Client: My target is a peptidase C51 domain-containing protein from the spotted fever group, possibly just one domain of it: MSGLKQTKNGWHFVKAGNRDNSFIQAQKFANQGYFVVSVYKDANPKRAGHIAVVIPSSKDIEKIKNEGLDTAQAGNINFSCSSLKKGFRNKKDAFKNNEIKFYYYKI

The starting design is a 78-residue minibinder: MDDRELRRLLNELLREMGFEPSPAFLRELVGNMPSSVDEGRRMLTSFVDAFAADDPALLRRLRAKVNAFMDAVEAEQN

Structure prediction before any mutation:
């Protein structure tokens, strides 16, 4: 029985109904100071998935939809970080579809 | 504490999960781990449970790696 851990502690899935809302809600959680990760698991187990940390950002909603969230990929959180779209340039369908999942951790 | 060993253990865990994590991602994950060993163990265990729910052999291996990592974290705190 993990209901208390899921409601008060632990990882919470960002349920948003579609890709654009998931991006917007994940950014809101990151801006509130939660530790937020983006996760993509490829259907082909021989292909690597994608995992990244969502960083706080003042990107407007249209940039979030077009470029995806800012993520930590090559340095610390203060570097110019790659947008989520750039991390999926070899997996463009995964980026366009609702295949990227976001989780935030609540202590 | 020297978190290089901790990052190595996390890298092994994430690669077995099918990811290729960057060094920056590993540093962020270590830096965002809860200070409580019990909470950190819950954090990582629930993470791997979600990814390996349909693969019991993989789940067992991932849980073993989570526990190895958290045991190392606990040892560094003592």
């Amino acid at each position: 029985m993990s209901g208390l851990k899921q409601t008060k502690n632990g990882w919470h899935f960002v349920k948003a109904g579609n890709r654009d809302n998931s991006f917007i809600q994940a950014q809101k959680f990151a801006n509130q100071g939660y530790f937020v990760v983006s996760v993509y698991k490829d259907a082909n187990p021989k292909r690597a998935g994608h995992i990244a940390v969502v960083i706080p950002s003042s990107k407007d909603i249209e940039k979030i939809k077009n470029e995806g969230l800012d993520t930590a990929q090559a340095g610390n959180i203060n570097f110019s970080c790659s947008s989520l779209k750039k991390g999926f340039r070899n997996k463009k369908d995964a980026f366009k579809n609702n295949e990227i999942k976001f989780y935030y951790y609540k202590i | 504490m020297d978190d290089r060993e901790l990052r190595r253990l996390l890298n092994e865990l994430l690669r077995e999960m099918g990811f290729e994590p960057s060094p920056a991602f590993l540093r962020e994950l270590v830096g965002n781990m809860p200070s409580s060993v019990d909470e950190g163990r819950r954090m990582l265990t629930s993470f791997v449970d979600a990814f390996a729910a349909d693969d019991p052999a993989l789940l067992r291996r991932l849980r073993a790696k989570v526990n190895a990592f958290m045991d190392a974290v606990e040892a560094e705190q003592n």

How does it sit on the target?

Consultant: The predictions give it no reliable placement. All structures and binding effects here are computed estimates, untested by experiment. Each variant is compared with the parent sequence, meaning the best design so far.

Client: Binder A24, in helix 2, has no dependable contacts. How does A24S rate: helpful, harmful or neutral?

Consultant: Neutral, by prediction. S24 only grazes target A72 and Q73, probably too lightly for the added hydroxyl to matter. A24 stays.

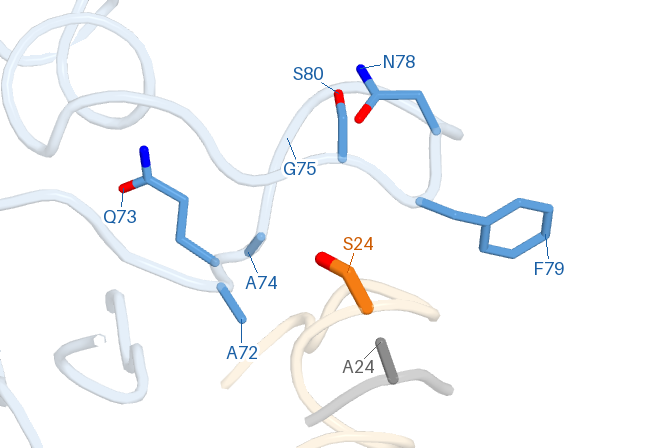
A24S near target A72, Q73 and A74, with the old side chain gray, the new one orange and target residues blue. Throughout, dashed lines are the polar contacts of just the one model drawn; some don't hold up in repeat predictions, and the text doesn't count them.

Client: Binder F25 and E28, also in helix 2, have no assignable partners either. Does the F25K/E28R variant lose affinity?

Consultant: Yes, predicted affinity is lost, and the placement stays uncertain. Trading an aromatic ring for a charge may remove useful hydrophobic surface, but neither substitution can be blamed alone.

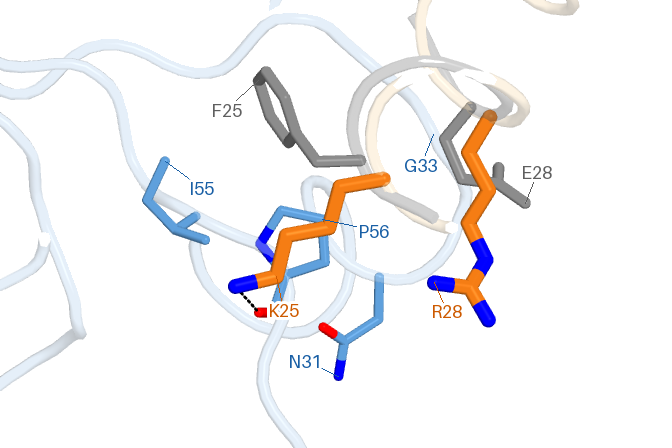
F25K/E28R near target N31, G33, I55 and P56, with the old binder overlaid on the new pose.

Client: In helix 3, the contacts of binder F47 and F51 are equally unclear. Would F47I/F51D be a stronger or a weaker candidate?

Consultant: Weaker, the predictions suggest. Two rings go and a charge arrives, which could mean less nonpolar surface to bury, though there is no trustworthy pose to confirm it.

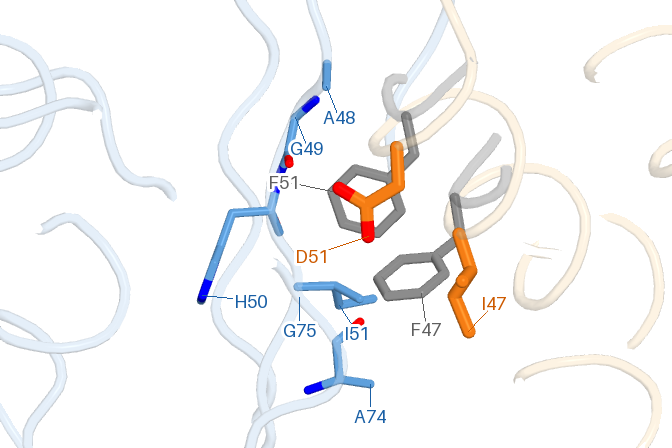
F47I/F51D near target G49, H50 and I51, with the old binder overlaid on the new pose.

Client: Does F47V alone improve recognition of the target?

Consultant: No, predicted recognition worsens. The binder still has no settled position, so I can only infer that valine is too small to replace the ring.

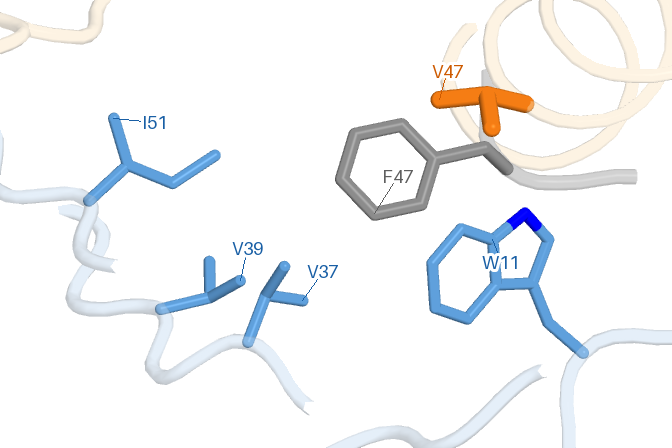
F47V near target W11, V37, V39 and I51.

Client: Binder N32, in helix 2, also lacks a defined partner. Hypothetically, would N32Y/F47Q make binding worse or better?

Consultant: Worse, as modelled, again without a reliable pose. Polar glutamine may be a poor stand-in for phenylalanine, but the tyrosine could contribute too.

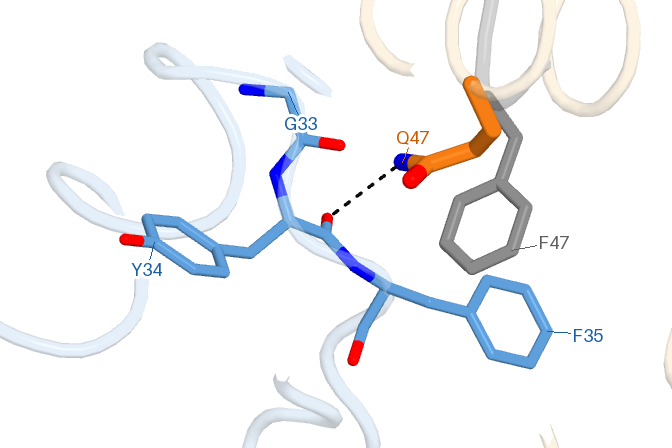
F47Q near target G33, Y34 and F35, with the old binder overlaid on the new pose.

Client: Back at binder F51, does F51K help, hurt or do nothing?

Consultant: It is predicted to hurt. No dependable contacts explain why, although the position may prefer a hydrophobic side chain to a charged one. The starting design remains the parent sequence.

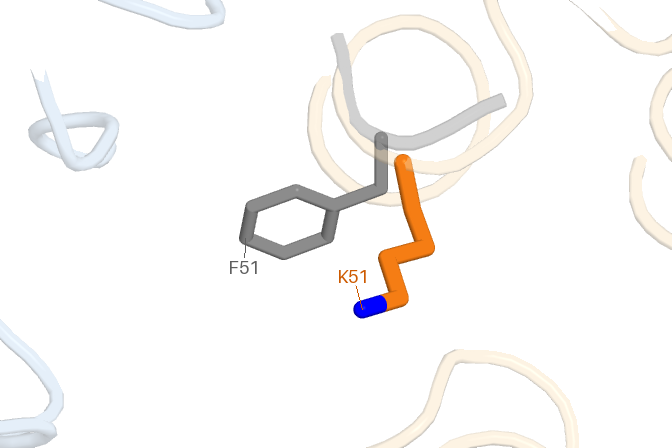
F51K, with the old binder overlaid on the new pose and no target residue close enough to draw.

Client: E28L replaces that unplaced glutamate in helix 2. Does this variant lose affinity?

Consultant: No, it gains predicted affinity. L28 rests against target V53. Burying a carboxylate beside a valine is costly, so removing the charge plausibly lets the helix settle there. E28L joins the parent sequence.

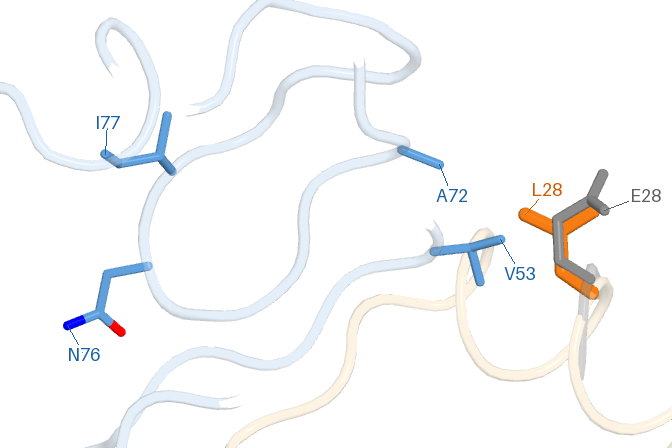
E28L near target V53, A72, N76 and I77.

Client: With binder L28 on target V53, would L28R be a stronger or a weaker candidate?

Consultant: Weaker, it seems from the model. R28 reaches target V53, I55 and A72, and binder E39 gains a hydrogen bond to target Y105. However, binder F25 leaves target V37, binder F47 leaves target Y103, and binder S46 loses its hydrogen bond to the target's W11 backbone. A charge probably suits this nonpolar patch poorly, however far the side chain reaches.

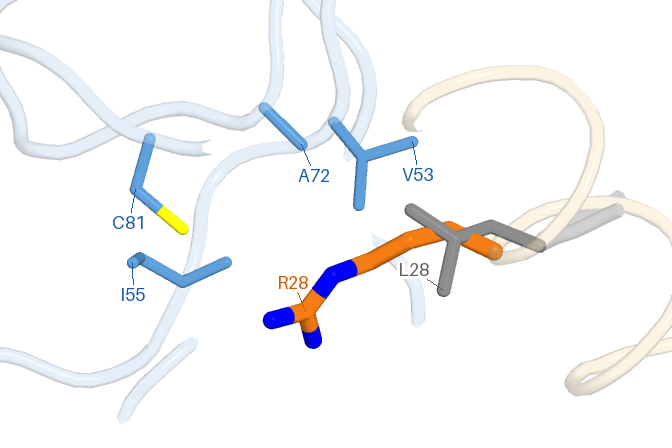
L28R near target V53, I55, A72 and C81.

Client: Binder L29, in helix 2, lies against target F35. Does L29F confer improved recognition?

Consultant: Yes, predicted recognition improves. F29 touches both W11 and F35 of the target, suggesting that its ring bridges the two aromatics. Binder F19 now meets target K41, binder F51 hydrogen-bonds to that lysine through its backbone, and binder F47 trades target Y103 for I51. The bond from binder S46 to the target's W11 backbone is lost. L29F is carried forward.

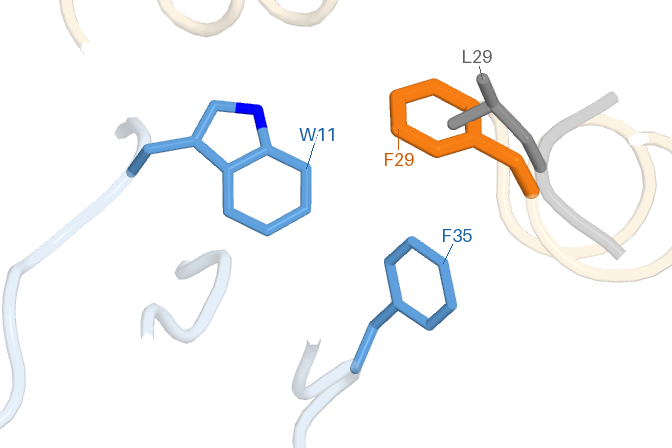
L29F near target W11 and F35.

Client: Binder N32 now leans on target F35. Would N32E make binding worse or better?

Consultant: Worse, by prediction. E32 hardly reaches F35, and the binder shifts. Its M17 and E20 gain backbone hydrogen bonds to target K41 and G49, but packing is lost elsewhere, including binder F25 on target A52. A negative charge may be unwelcome against the aromatic ring.

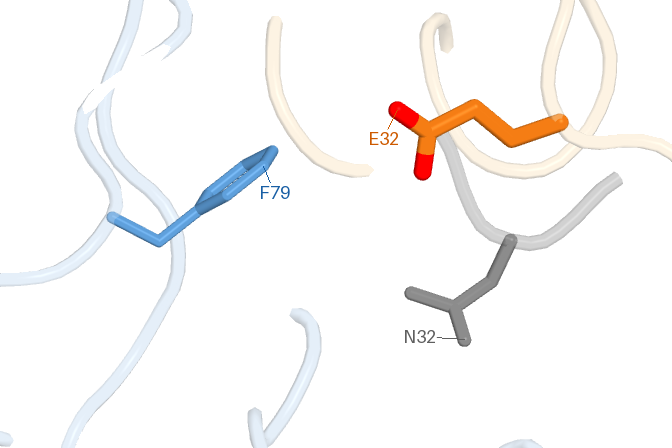
N32E near target F79, with the old binder overlaid on the new pose.

Client: Binder M17, in helix 1, brushes target K41, while binder F29 spans target W11 and F35. How would you rate M17Y/F29V?

Consultant: It is predicted to hurt badly. Y17 finds no lasting contact, and V29 keeps F35 but loses W11. Binder F19 and F51 let go of target K41, and binder F47 of target I51. Valine is probably too short to bridge the aromatics, though M17Y may share the blame.

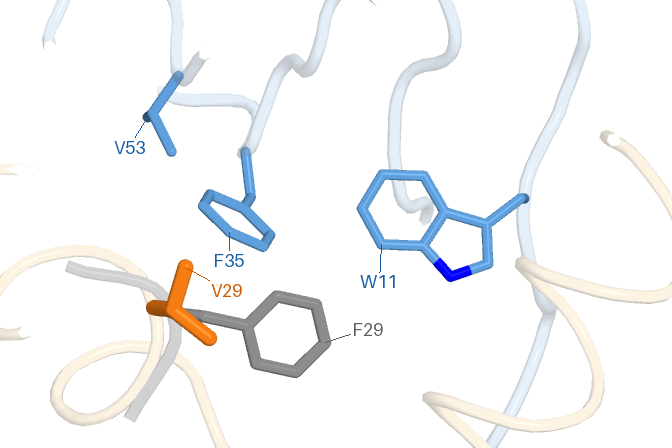
F29V near target W11, F35 and V53.

Client: Binder E39, in helix 3, just skims target Y105. Does the E39K variant lose affinity?

Consultant: No, predicted affinity is about the same. K39 skims Y105 just as lightly, so the position is probably too peripheral for its charge to matter. The parent sequence keeps E39.

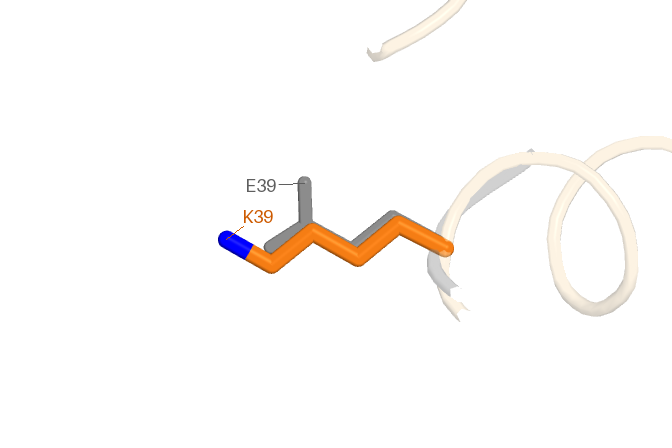
E39K, with no target residue close enough to draw.

Client: F29I replaces the binder's ring on target W11 and F35. Is that a stronger or a weaker candidate?

Consultant: Weaker, as computed. I29 holds only F35, which binder N32 and M43 no longer pack against, and binder F19 leaves target K41. Binder S46 and F47 regain their earlier contacts with target W11 and Y103, without making up the loss. Hydrophobicity alone seems insufficient here; the ring's reach likely matters.

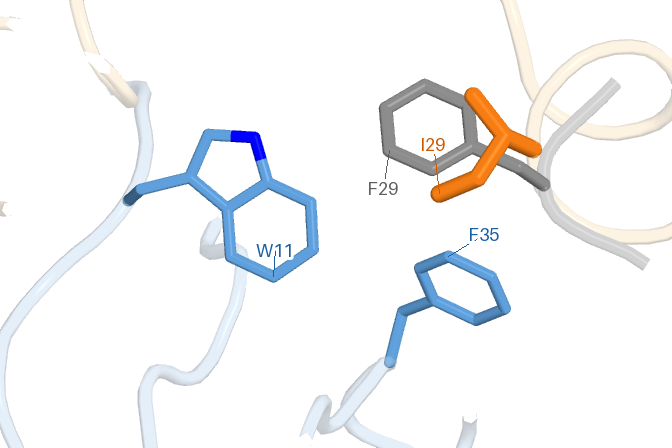
F29I near target W11 and F35.

Client: In helix 2, binder R27 sits against target I77, and binder N32 against target F35. Does R27I/N32W improve recognition?

Consultant: No, predicted recognition is far worse. I27 meets target F79, while W32 contacts target Y34, F35 and Y105 and hydrogen-bonds to the G33 backbone. Yet binder S22, F29 and F51 lose their packing on target A74, W11 and V39, respectively. The new contacts may come at the expense of more valuable ones, though the two substitutions cannot be separated.

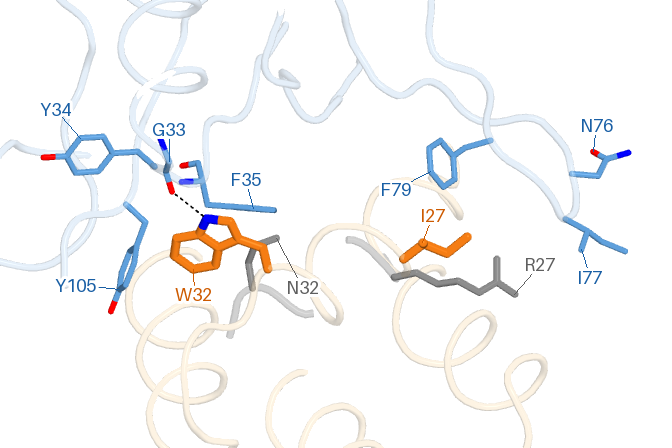
R27I/N32W near target G33, Y34, F35, I77, F79 and Y105.

Client: Binder F47 rests on target W11 and I51. Hypothetically, would F47I alone make binding worse or better?

Consultant: Worse, in the model. I47 keeps W11 but misses I51. Binder F19 and F25 lose target K41 and V37, and binder M43 loses its backbone hydrogen bond to W11. New contacts from binder L28 and S46 do not compensate. As with valine, a smaller, branched side chain apparently cannot fill the ring's space.

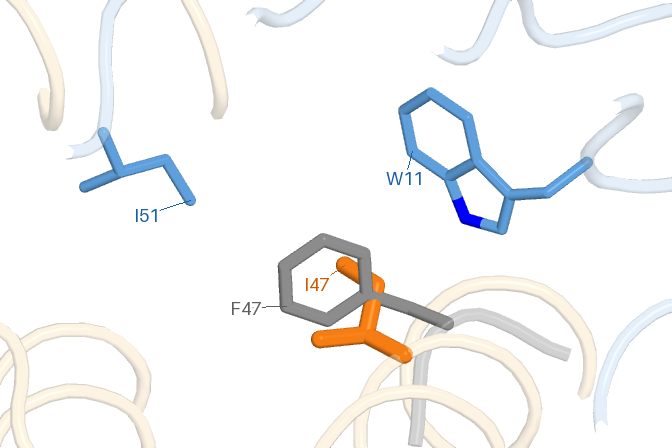
F47I near target W11 and I51.

Client: Binder L14, in helix 1, grazes target I51, and binder L28 lies on target V53. Does L14P/L28A help, hurt or neither?

Consultant: Neither, by prediction. P14 has no persistent contact, and A28 still meets V53. The binder shifts, gaining hydrogen bonds to target G49 and W11 while losing some packing, including its F29 on W11. These changes may cancel, even though proline usually strains a helix. Position 28 perhaps needs nonpolar character more than bulk. The parent sequence is unchanged.

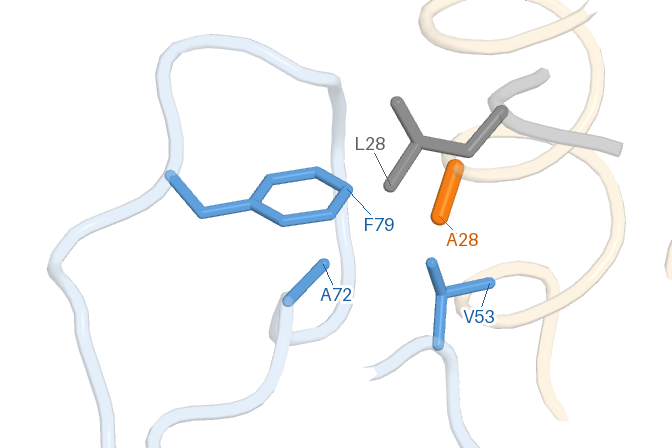
L28A near target V53, A72 and F79.

Client: In helix 3, binder A50 scarcely reaches target W11 and Y103. Binder F51 contacts target V39 and Y103, and its backbone hydrogen-bonds to target K41. Does A50I/F51L lose affinity?

Consultant: No, it is expected to gain affinity. I50 packs against W11 and Y103, L51 keeps V39 and the K41 bond, and binder D54 gains a salt bridge with K41. Isoleucine plausibly fills space that alanine leaves empty, but the credit belongs to the pair. Both are kept.

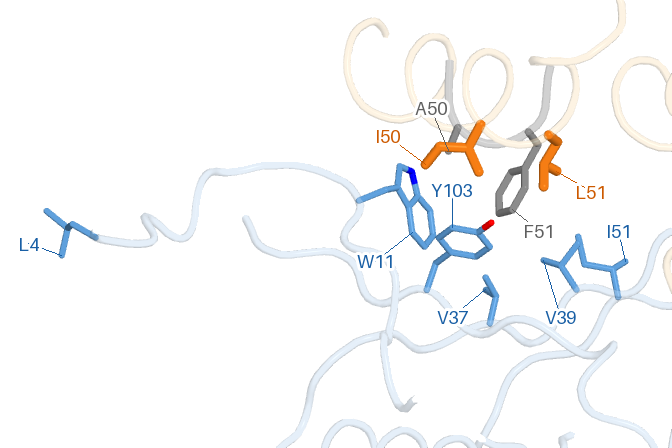
A50I/F51L near target W11, V37, V39, I51 and Y103.

Client: Which design is best overall?

Consultant: The one carrying E28L/L29F/A50I/F51L, predicted to be far better than the start, with a confidently modelled interface: MDDRELRRLLNELLREMGFEPSPAFLRLFVGNMPSSVDEGRRMLTSFVDILAADDPALLRRLRAKVNAFMDAVEAEQN

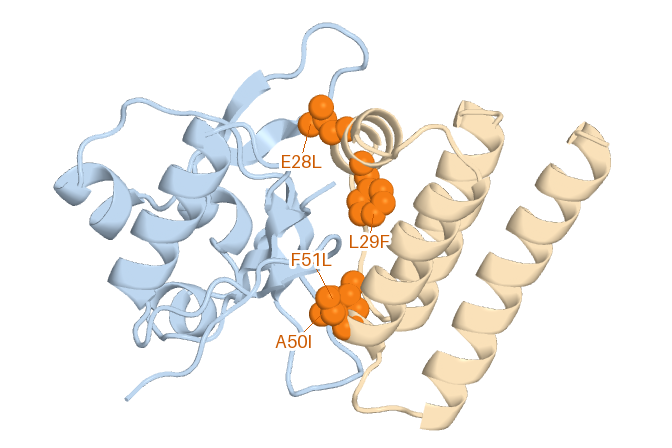
The whole final complex, with the target pale blue, the binder pale orange and the E28L/L29F/A50I/F51L side chains as orange spheres.

Client: So what does this target want from a binder?

Consultant: The predictions favor a hydrophobic face on helices 2 and 3, covering the target's strands and neighboring F35. They prefer phenylalanine at binder position 29, spanning target W11 and F35, and at 47, spanning target W11 and I51. Binder position 28 suits a nonpolar residue against target V53, while binder I50 and L51 together cover target W11, Y103 and V39.

Binder F19, F25 and M43 add broad nonpolar packing, although no variant isolates their contributions. Polar links include binder G18 pairing backbones with target G49, and binder L51 and D54 holding target K41.

The predictions disfavor charges at binder positions 28 and 51, glutamate in place of N32, and smaller branched side chains at 29 or 47. They also argue against extra local contacts that cost packing across the rest of the hydrophobic face.